Biochemist: A methionine sits in the middle of this site, on a strand of the target, a META domain-containing protein from a Microthrixaceae bacterium. The binder is a 74-residue minibinder.

Target sequence: MQSDPLDATRWALEYLTLDGVSHMVSGRRVPEIAFLDGRVSADDGVNFAEGTYELEKDSFSASVSSTTSLSYPQEALPEHDLFEHLSSAHAAVLHGDFLHLRFGEGDNELVYHYEEEGAPA

Starting binder: SLTRAEVEFLLGTIRVLQQLVAGGRITEEQALRTLLAVAKAARIDISDERLEAVFDYMFRPFRRRLARERRRRQ

The predicted pose of the binder on its target:
């Protein structure tokens, strides 16, 4: 089995960058992402999604689908498009306790802080 | 909106304050008051209400990490 530094880890969203503009997150529920055995689970503070991911060196890809359909608040928040961003991610860079998932074209990233080992099953 | 440098500064400041809280040097209330004062001194254009929301947001996962660390030491 090849080493996968994301496997069995869980991360909490700290901020995201959209077209070079960084947005701090401040919702009531902290969006988290977890990786286990080639599977990824994520939430965007409202809904949950699950799917698969692959990591080869820094090359990252994921395919997630929402598992809930809760209504989003009237005020749109940048993290509410998280599942779309995650599905367009193409690079994962680990630096210290941070995971940077780069997505789309240009200066876009999700920045997560390490939470713990042993993601939920 | 804030620049990337301003975001990194505020989040980095919060992480330093978390270390002080974890070490028993200050309370969470003192940490919040300090954060609000630092942002004003740095002339960062963010409301106290918005910054308090970010503070509370970051302290939720921090409290979970702290509780796990204390269990491992027992």
């Amino acid at each position: 089995m090849q080493s996968d530094p994301l496997d069995a880890t869980r991360w909490a969203l700290e901020y995201l960058t959209l077209d070079g503009v960084s947005h701090m997150v401040s919702g009531r529920r902290v969006p988290e992402i977890a990786f286990l055995d080639g599977r990824v689970s994520a939430d965007d503070g409202v809904n949950f999604a699950e799917g698969t991911y692959e990591l080869e060196k820094d090359s990252f890809s994921a395919s997630v689908s929402s598992t809930t359909s809760l209504s989003y608040p009237q005020e749109a928040l940048p993290e509410h498009d998280l599942f779309e961003h995650l599905s367009s991610a193409h690079a994962a860079v680990l630096h210290g306790d941070f995971l940077h998932l780069r997505f789309g074209e240009g200066d876009n990233e999700l920045v997560y802080h390490y939470e713990e080992e042993g993601a939920p099953a | 909106s804030l620049t990337r440098a301003e975001v990194e500064f505020l989040l980095g400041t919060i992480r330093v304050l978390q270390q002080l809280v974890a070490g028993g040097r200050i309370t969470e209330e003192q940490a919040l008051r300090t954060l609000l004062a630092v942002a004003k001194a740095a002339r960062i254009d963010i409301s106290d209400e918005r910054l308090e929301a970010v503070f509370d947001y970051m302290f939720r996962p921090f409290r979970r990490r702290l509780a796990r660390e204390r269990r491992r030491r027992q």

Structural biologist: Every structure and outcome here is computed, with no binding measured. That methionine is the target's M24, surrounded by the binder's V7, L10 and L11 from helix 1 and V54 from helix 3. Charged pairs lie farther out.

Biochemist: The first candidate swaps in R50Y. Does that raise, lower or preserve binding?

Structural biologist: It is predicted to raise it. On helix 3, arginine hydrogen-bonds to the target's M24 backbone and to S26. Tyrosine keeps the backbone bond and rests against M24 and S26, probably covering them better with its ring. Binder L2 also gains a backbone hydrogen bond with target S22. This becomes the incumbent, the design to beat.

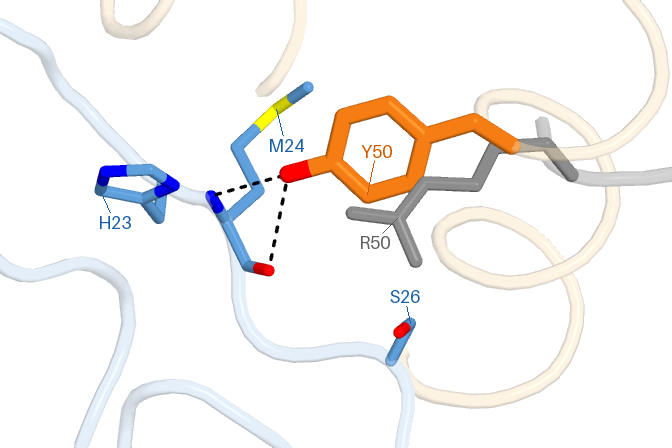
R50Y beside target H23, M24 and S26, with the old side chain gray, the new one orange and the target's residues blue. These views use one predicted model apiece and draw its polar contacts as dashes; the description keeps to bonds found in a majority of the models.

Biochemist: Is A53L worth synthesizing for tighter binding?

Structural biologist: Probably not; predicted binding looks unchanged. Alanine on helix 3 only grazes the target's S26, and the larger leucine does no more. Alanine stays.

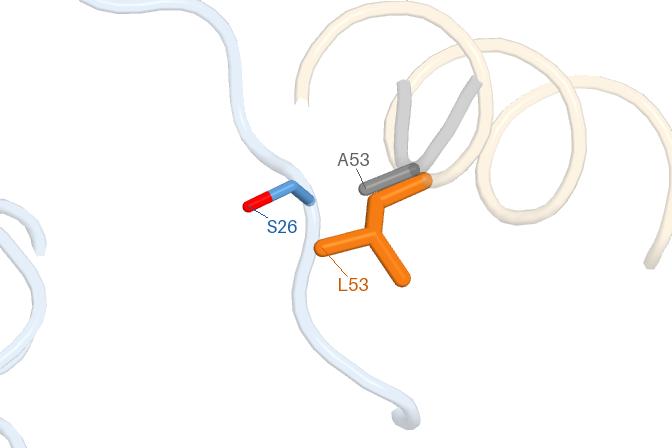
A53L near target S26.

Biochemist: Should A53G go into affinity maturation?

Structural biologist: No; it seems to undermine predicted binding. Glycine also grazes the target's S26, so contacts don't explain it. Alanine and leucine both favor helices, whereas flexible glycine may loosen helix 3.

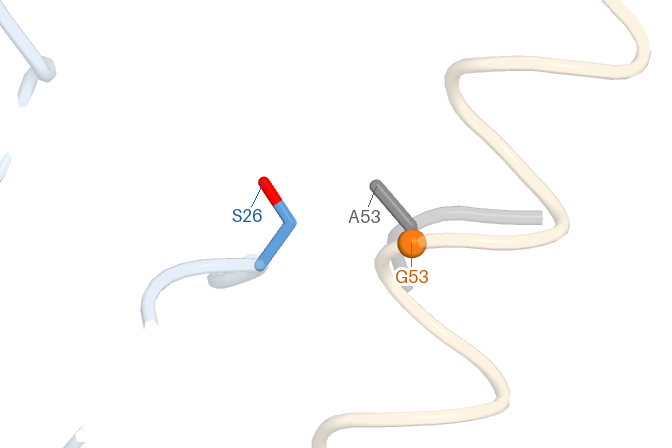
A53G near target S26.

Biochemist: Which way does I46L move binding?

Structural biologist: Sharply down, in the prediction. Either residue in this binder loop just brushes the target's M24. Elsewhere, binder L2 loses its bond with target S22, and binder E8 leaves target Y15. Isoleucine's branching may help position the helices, though that is an inference.

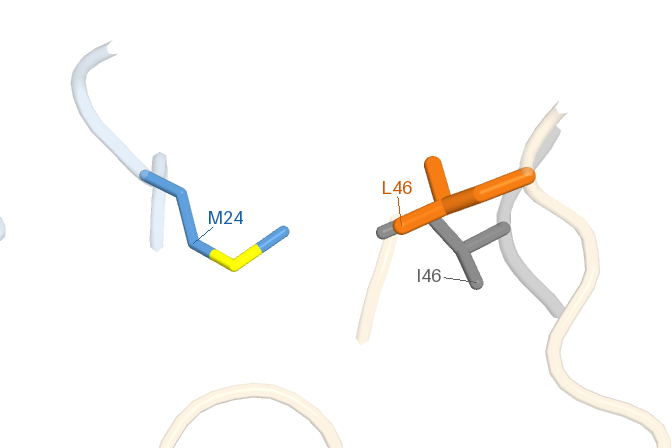
I46L near target M24.

Biochemist: Would L2I be worth making?

Structural biologist: No, it is expected to bind worse. Leucine, in the binder's opening loop, pairs backbone to backbone with the target's S22. Isoleucine loses that hydrogen bond and only skims S22 and M24. Branching so near the backbone may disturb the pairing.

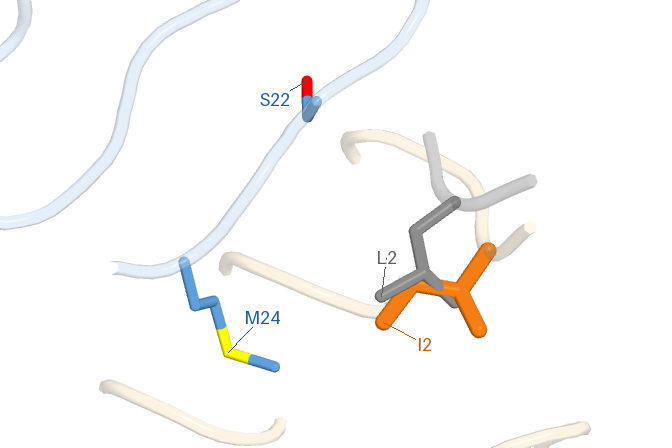
L2I beside target S22 and M24.

Biochemist: Does Y57F belong in the maturation round?

Structural biologist: No; it badly undermines modelled binding. Tyrosine on helix 3 hydrogen-bonds to the target's L13 backbone while lying against V25, S26, V30 and P31. Phenylalanine lacks the hydroxyl, loses the bond, and trades V25 and P31 for G27 and R28. The hydroxyl apparently anchors the ring.

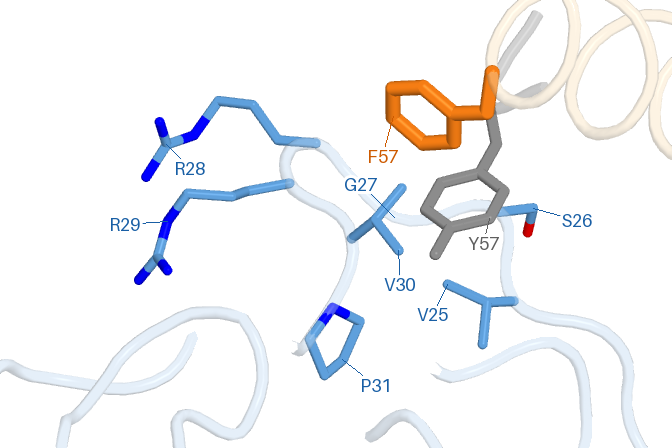
Y57F against the target loop from V25 to P31.

Biochemist: Does M58Q strengthen binding, weaken it or leave it alone?

Structural biologist: It strengthens predicted binding, and becomes the incumbent. Methionine and glutamine on helix 3 both make only glancing contact with the target's E14, and binder R15 loses touch with target H113. A polar amide may suit the acidic neighbor better, but the contacts show no clear cause.

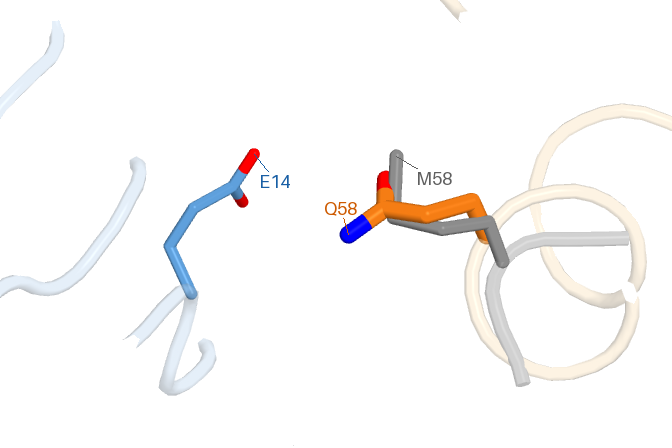
M58Q near target E14.

Biochemist: Is L11F one to synthesize?

Structural biologist: No, it is predicted to bind far worse. Leucine on helix 1 nestles against the target's E14, Y15 and M24. With phenylalanine, the complex has no reliable placement, so I can't describe new contacts. The spot probably demands leucine's shape.

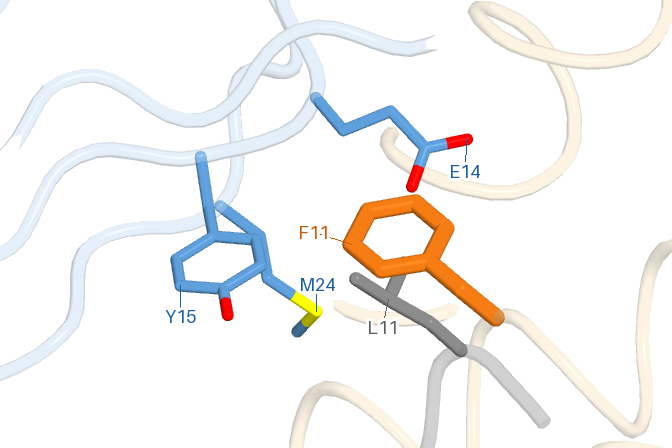
L11F with target E14, Y15 and M24.

Biochemist: Should Y50E go forward into maturation?

Structural biologist: No; computed binding suffers greatly. Tyrosine's bond to the target's M24 backbone and its cover over M24 and S26 vanish, and glutamate finds no lasting partner. Binder S1 and L2 also let go of target V21 and S22. A short acid seems unable to reach as arginine and tyrosine do.

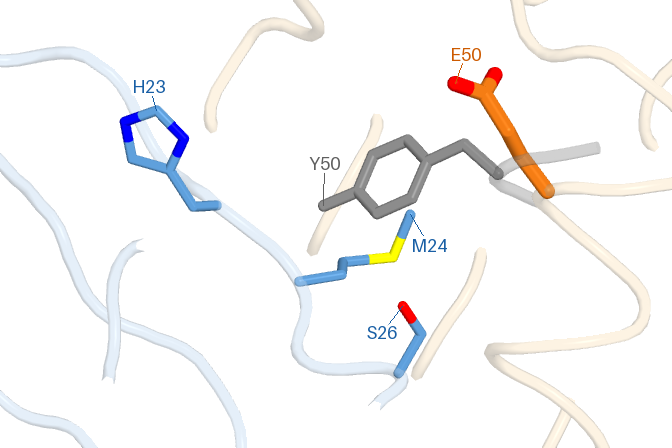
Y50E beside target H23, M24 and S26.

Biochemist: What does L2Y do to binding?

Structural biologist: It lowers it greatly, by prediction. Tyrosine keeps leucine's backbone bond with the target's S22 and adds contact with M24, while binder R4 slips off target Y15. That hardly explains so large a drop. Given isoleucine's result too, side-chain shape probably matters here, beyond the backbone bond.

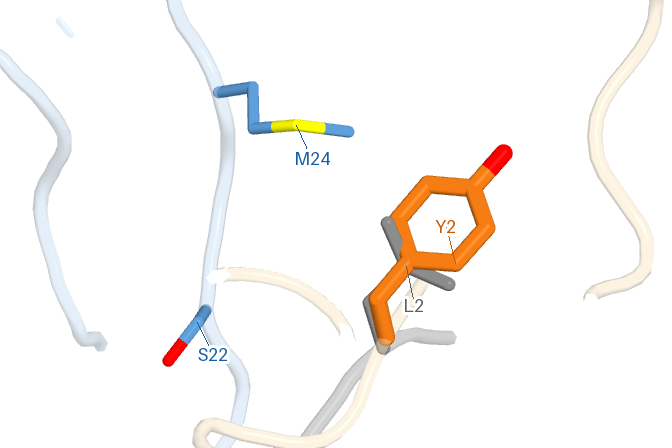
L2Y beside target S22 and M24.

Biochemist: Is R4L worth making for a tighter binder?

Structural biologist: No, it should bind much worse, going by the model. Arginine on helix 1 forms salt bridges with the target's D107 and E109, has a backbone hydrogen bond to S22, and leans on Y15. Leucine keeps only the Y15 contact, and binder S1, L2 and E8 lose interactions too. This acidic patch appears to need a positive partner.

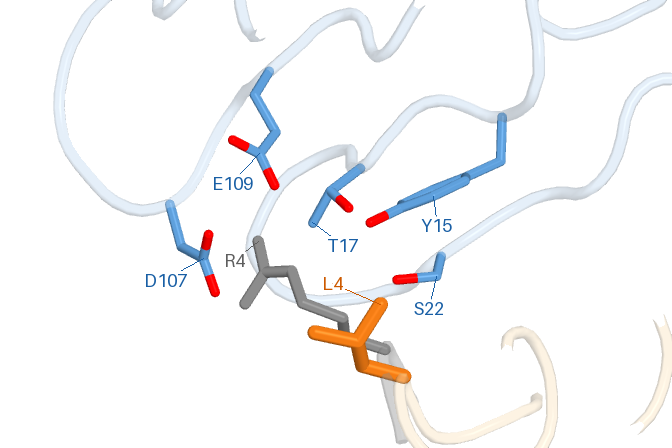
R4L among target Y15, T17, S22, D107 and E109.

Biochemist: Should maturation include R68K?

Structural biologist: Optional; predicted binding seems unaffected. In the incumbent, this helix 3 arginine only brushes the target's A119, and lysine holds no consistent contact, so there is little to lose. Arginine stays.

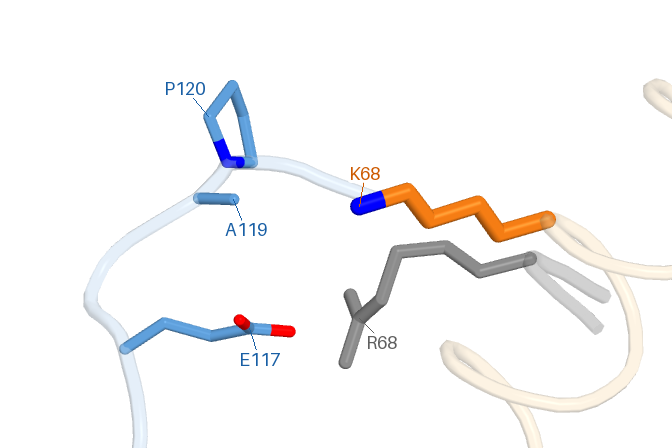
R68K near target E117, A119 and P120.

Biochemist: Does L11P raise, lower or preserve binding?

Structural biologist: It lowers predicted binding steeply. Leucine's fit against the target's E14, Y15 and M24 gives way to a complex too uncertain to interpret. Proline lacks leucine's reach and the backbone NH a helix needs, so it may also distort helix 1.

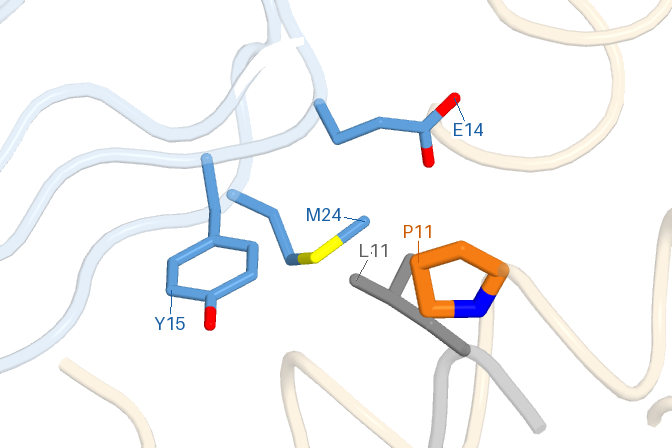
L11P with target E14, Y15 and M24.

Biochemist: Would synthesizing R15K pay off?

Structural biologist: Probably not; modelled binding is about the same. Lysine on helix 1 keeps arginine's salt bridge with the target's E14 but gives up its contact with F98, suggesting that the charge matters more. The incumbent keeps arginine.

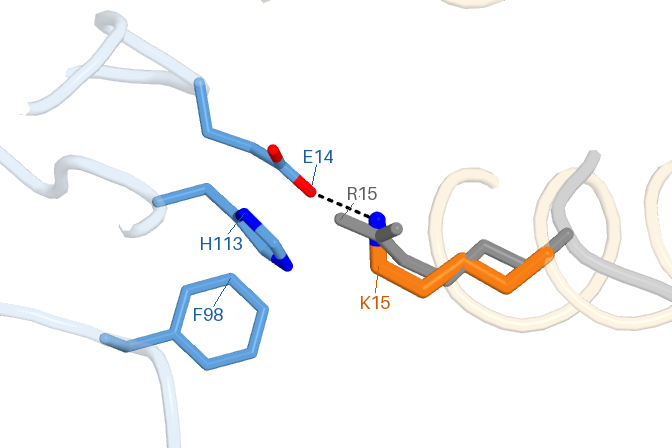
R15K with target E14, F98 and H113.

Biochemist: Should P61L enter the maturation round?

Structural biologist: Yes; it gives predicted binding a large boost. Proline has no persistent target contact in the incumbent, whereas leucine settles onto the target's hydrophobic A12 and V30. Binder A53 now rests on target S26, and binder R64 pairs with target E32, though it also nears the like-charged R10. Leucine probably both fills a gap and regularizes helix 3. This is the new incumbent.

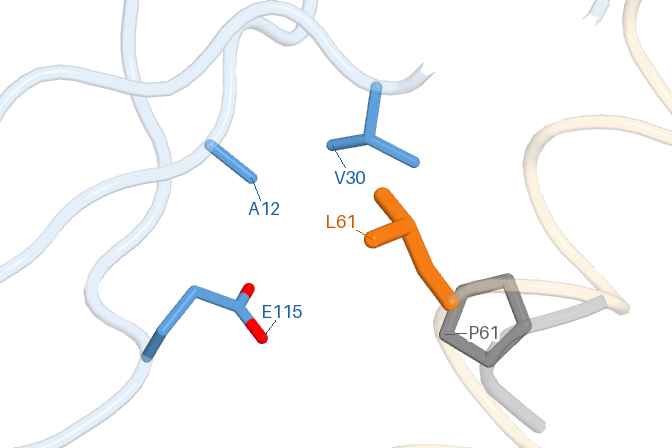
P61L with target A12, V30 and E115.

Biochemist: How does binding respond to R68A?

Structural biologist: It is preserved, in the prediction. In this incumbent, arginine forms salt bridges with the target's E115 and E116 and bonds to the E115 backbone, but sits near the positive R10. Alanine drops all that and touches A119, while binder R72 picks up E116. Losses and gains may cancel. Arginine stays.

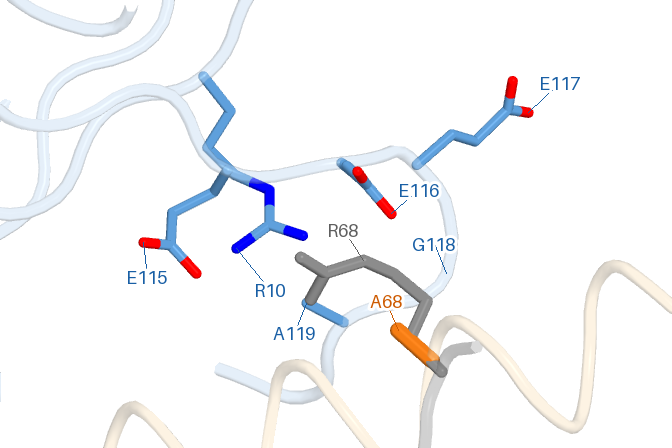
R68A near target R10 and the stretch from E115 to A119.

Biochemist: Is L61Y worth synthesizing?

Structural biologist: No, it is expected to bind worse. Tyrosine keeps leucine's contacts with the target's A12 and V30, reaches E115, and hydrogen-bonds to H113 and the Y114 backbone. However, binder R65 loses its packing against H113 and its salt bridge with E115, and binder R68 loses its bond to the E115 backbone. The ring seems to displace useful neighbors.

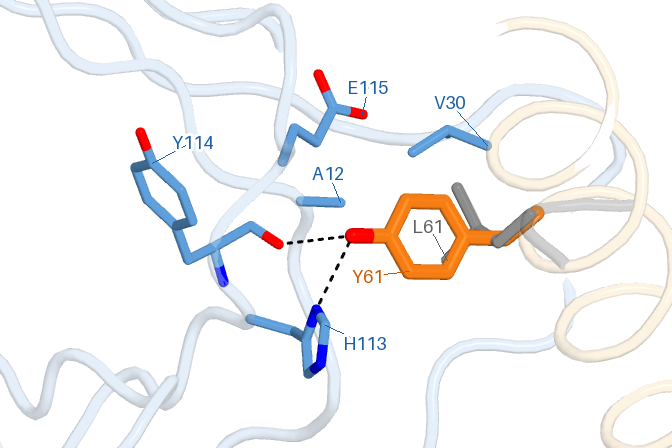
L61Y among target A12, V30, H113, Y114 and E115.

Biochemist: Which design is best overall?

Structural biologist: The one carrying R50Y, M58Q and P61L. It is predicted to bind far better than the starting design, with a confidently modelled interface.

Final binder: SLTRAEVEFLLGTIRVLQQLVAGGRITEEQALRTLLAVAKAARIDISDEYLEAVFDYQFRLFRRRLARERRRRQ

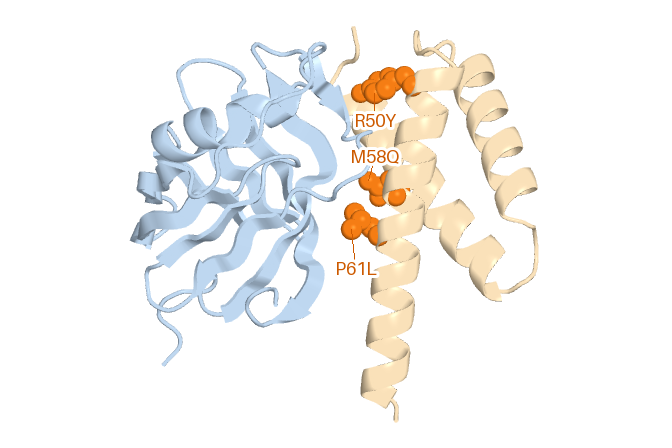
The final complex, with the target pale blue, the binder pale orange and the side chains changed from the start as orange spheres.

Biochemist: So what does this target want from a binder?

Structural biologist: The predictions favor hydrophobic cover around the target's M24 and Y15, supplied by binder V7, L10, L11 and V54. They favor binder tyrosines at 50 and 57, bonding to the target's M24 and L13 backbones, and leucine at 61 against its A12 and V30. The target's acids suit positive partners: binder R4 for D107 and E109, and arginine or lysine at 15 for E14. At the margins, the binder does best with L2, I46 and Q58, while position 68 is tolerant.

In the binder, the predictions argue against phenylalanine or proline at 11, glycine at 53, glutamate at 50, and stripping the charge from 4 or the hydroxyl from 57. They also disfavor trading the leucines at 2 and 61 for tyrosine, even though the ring touches more of the target.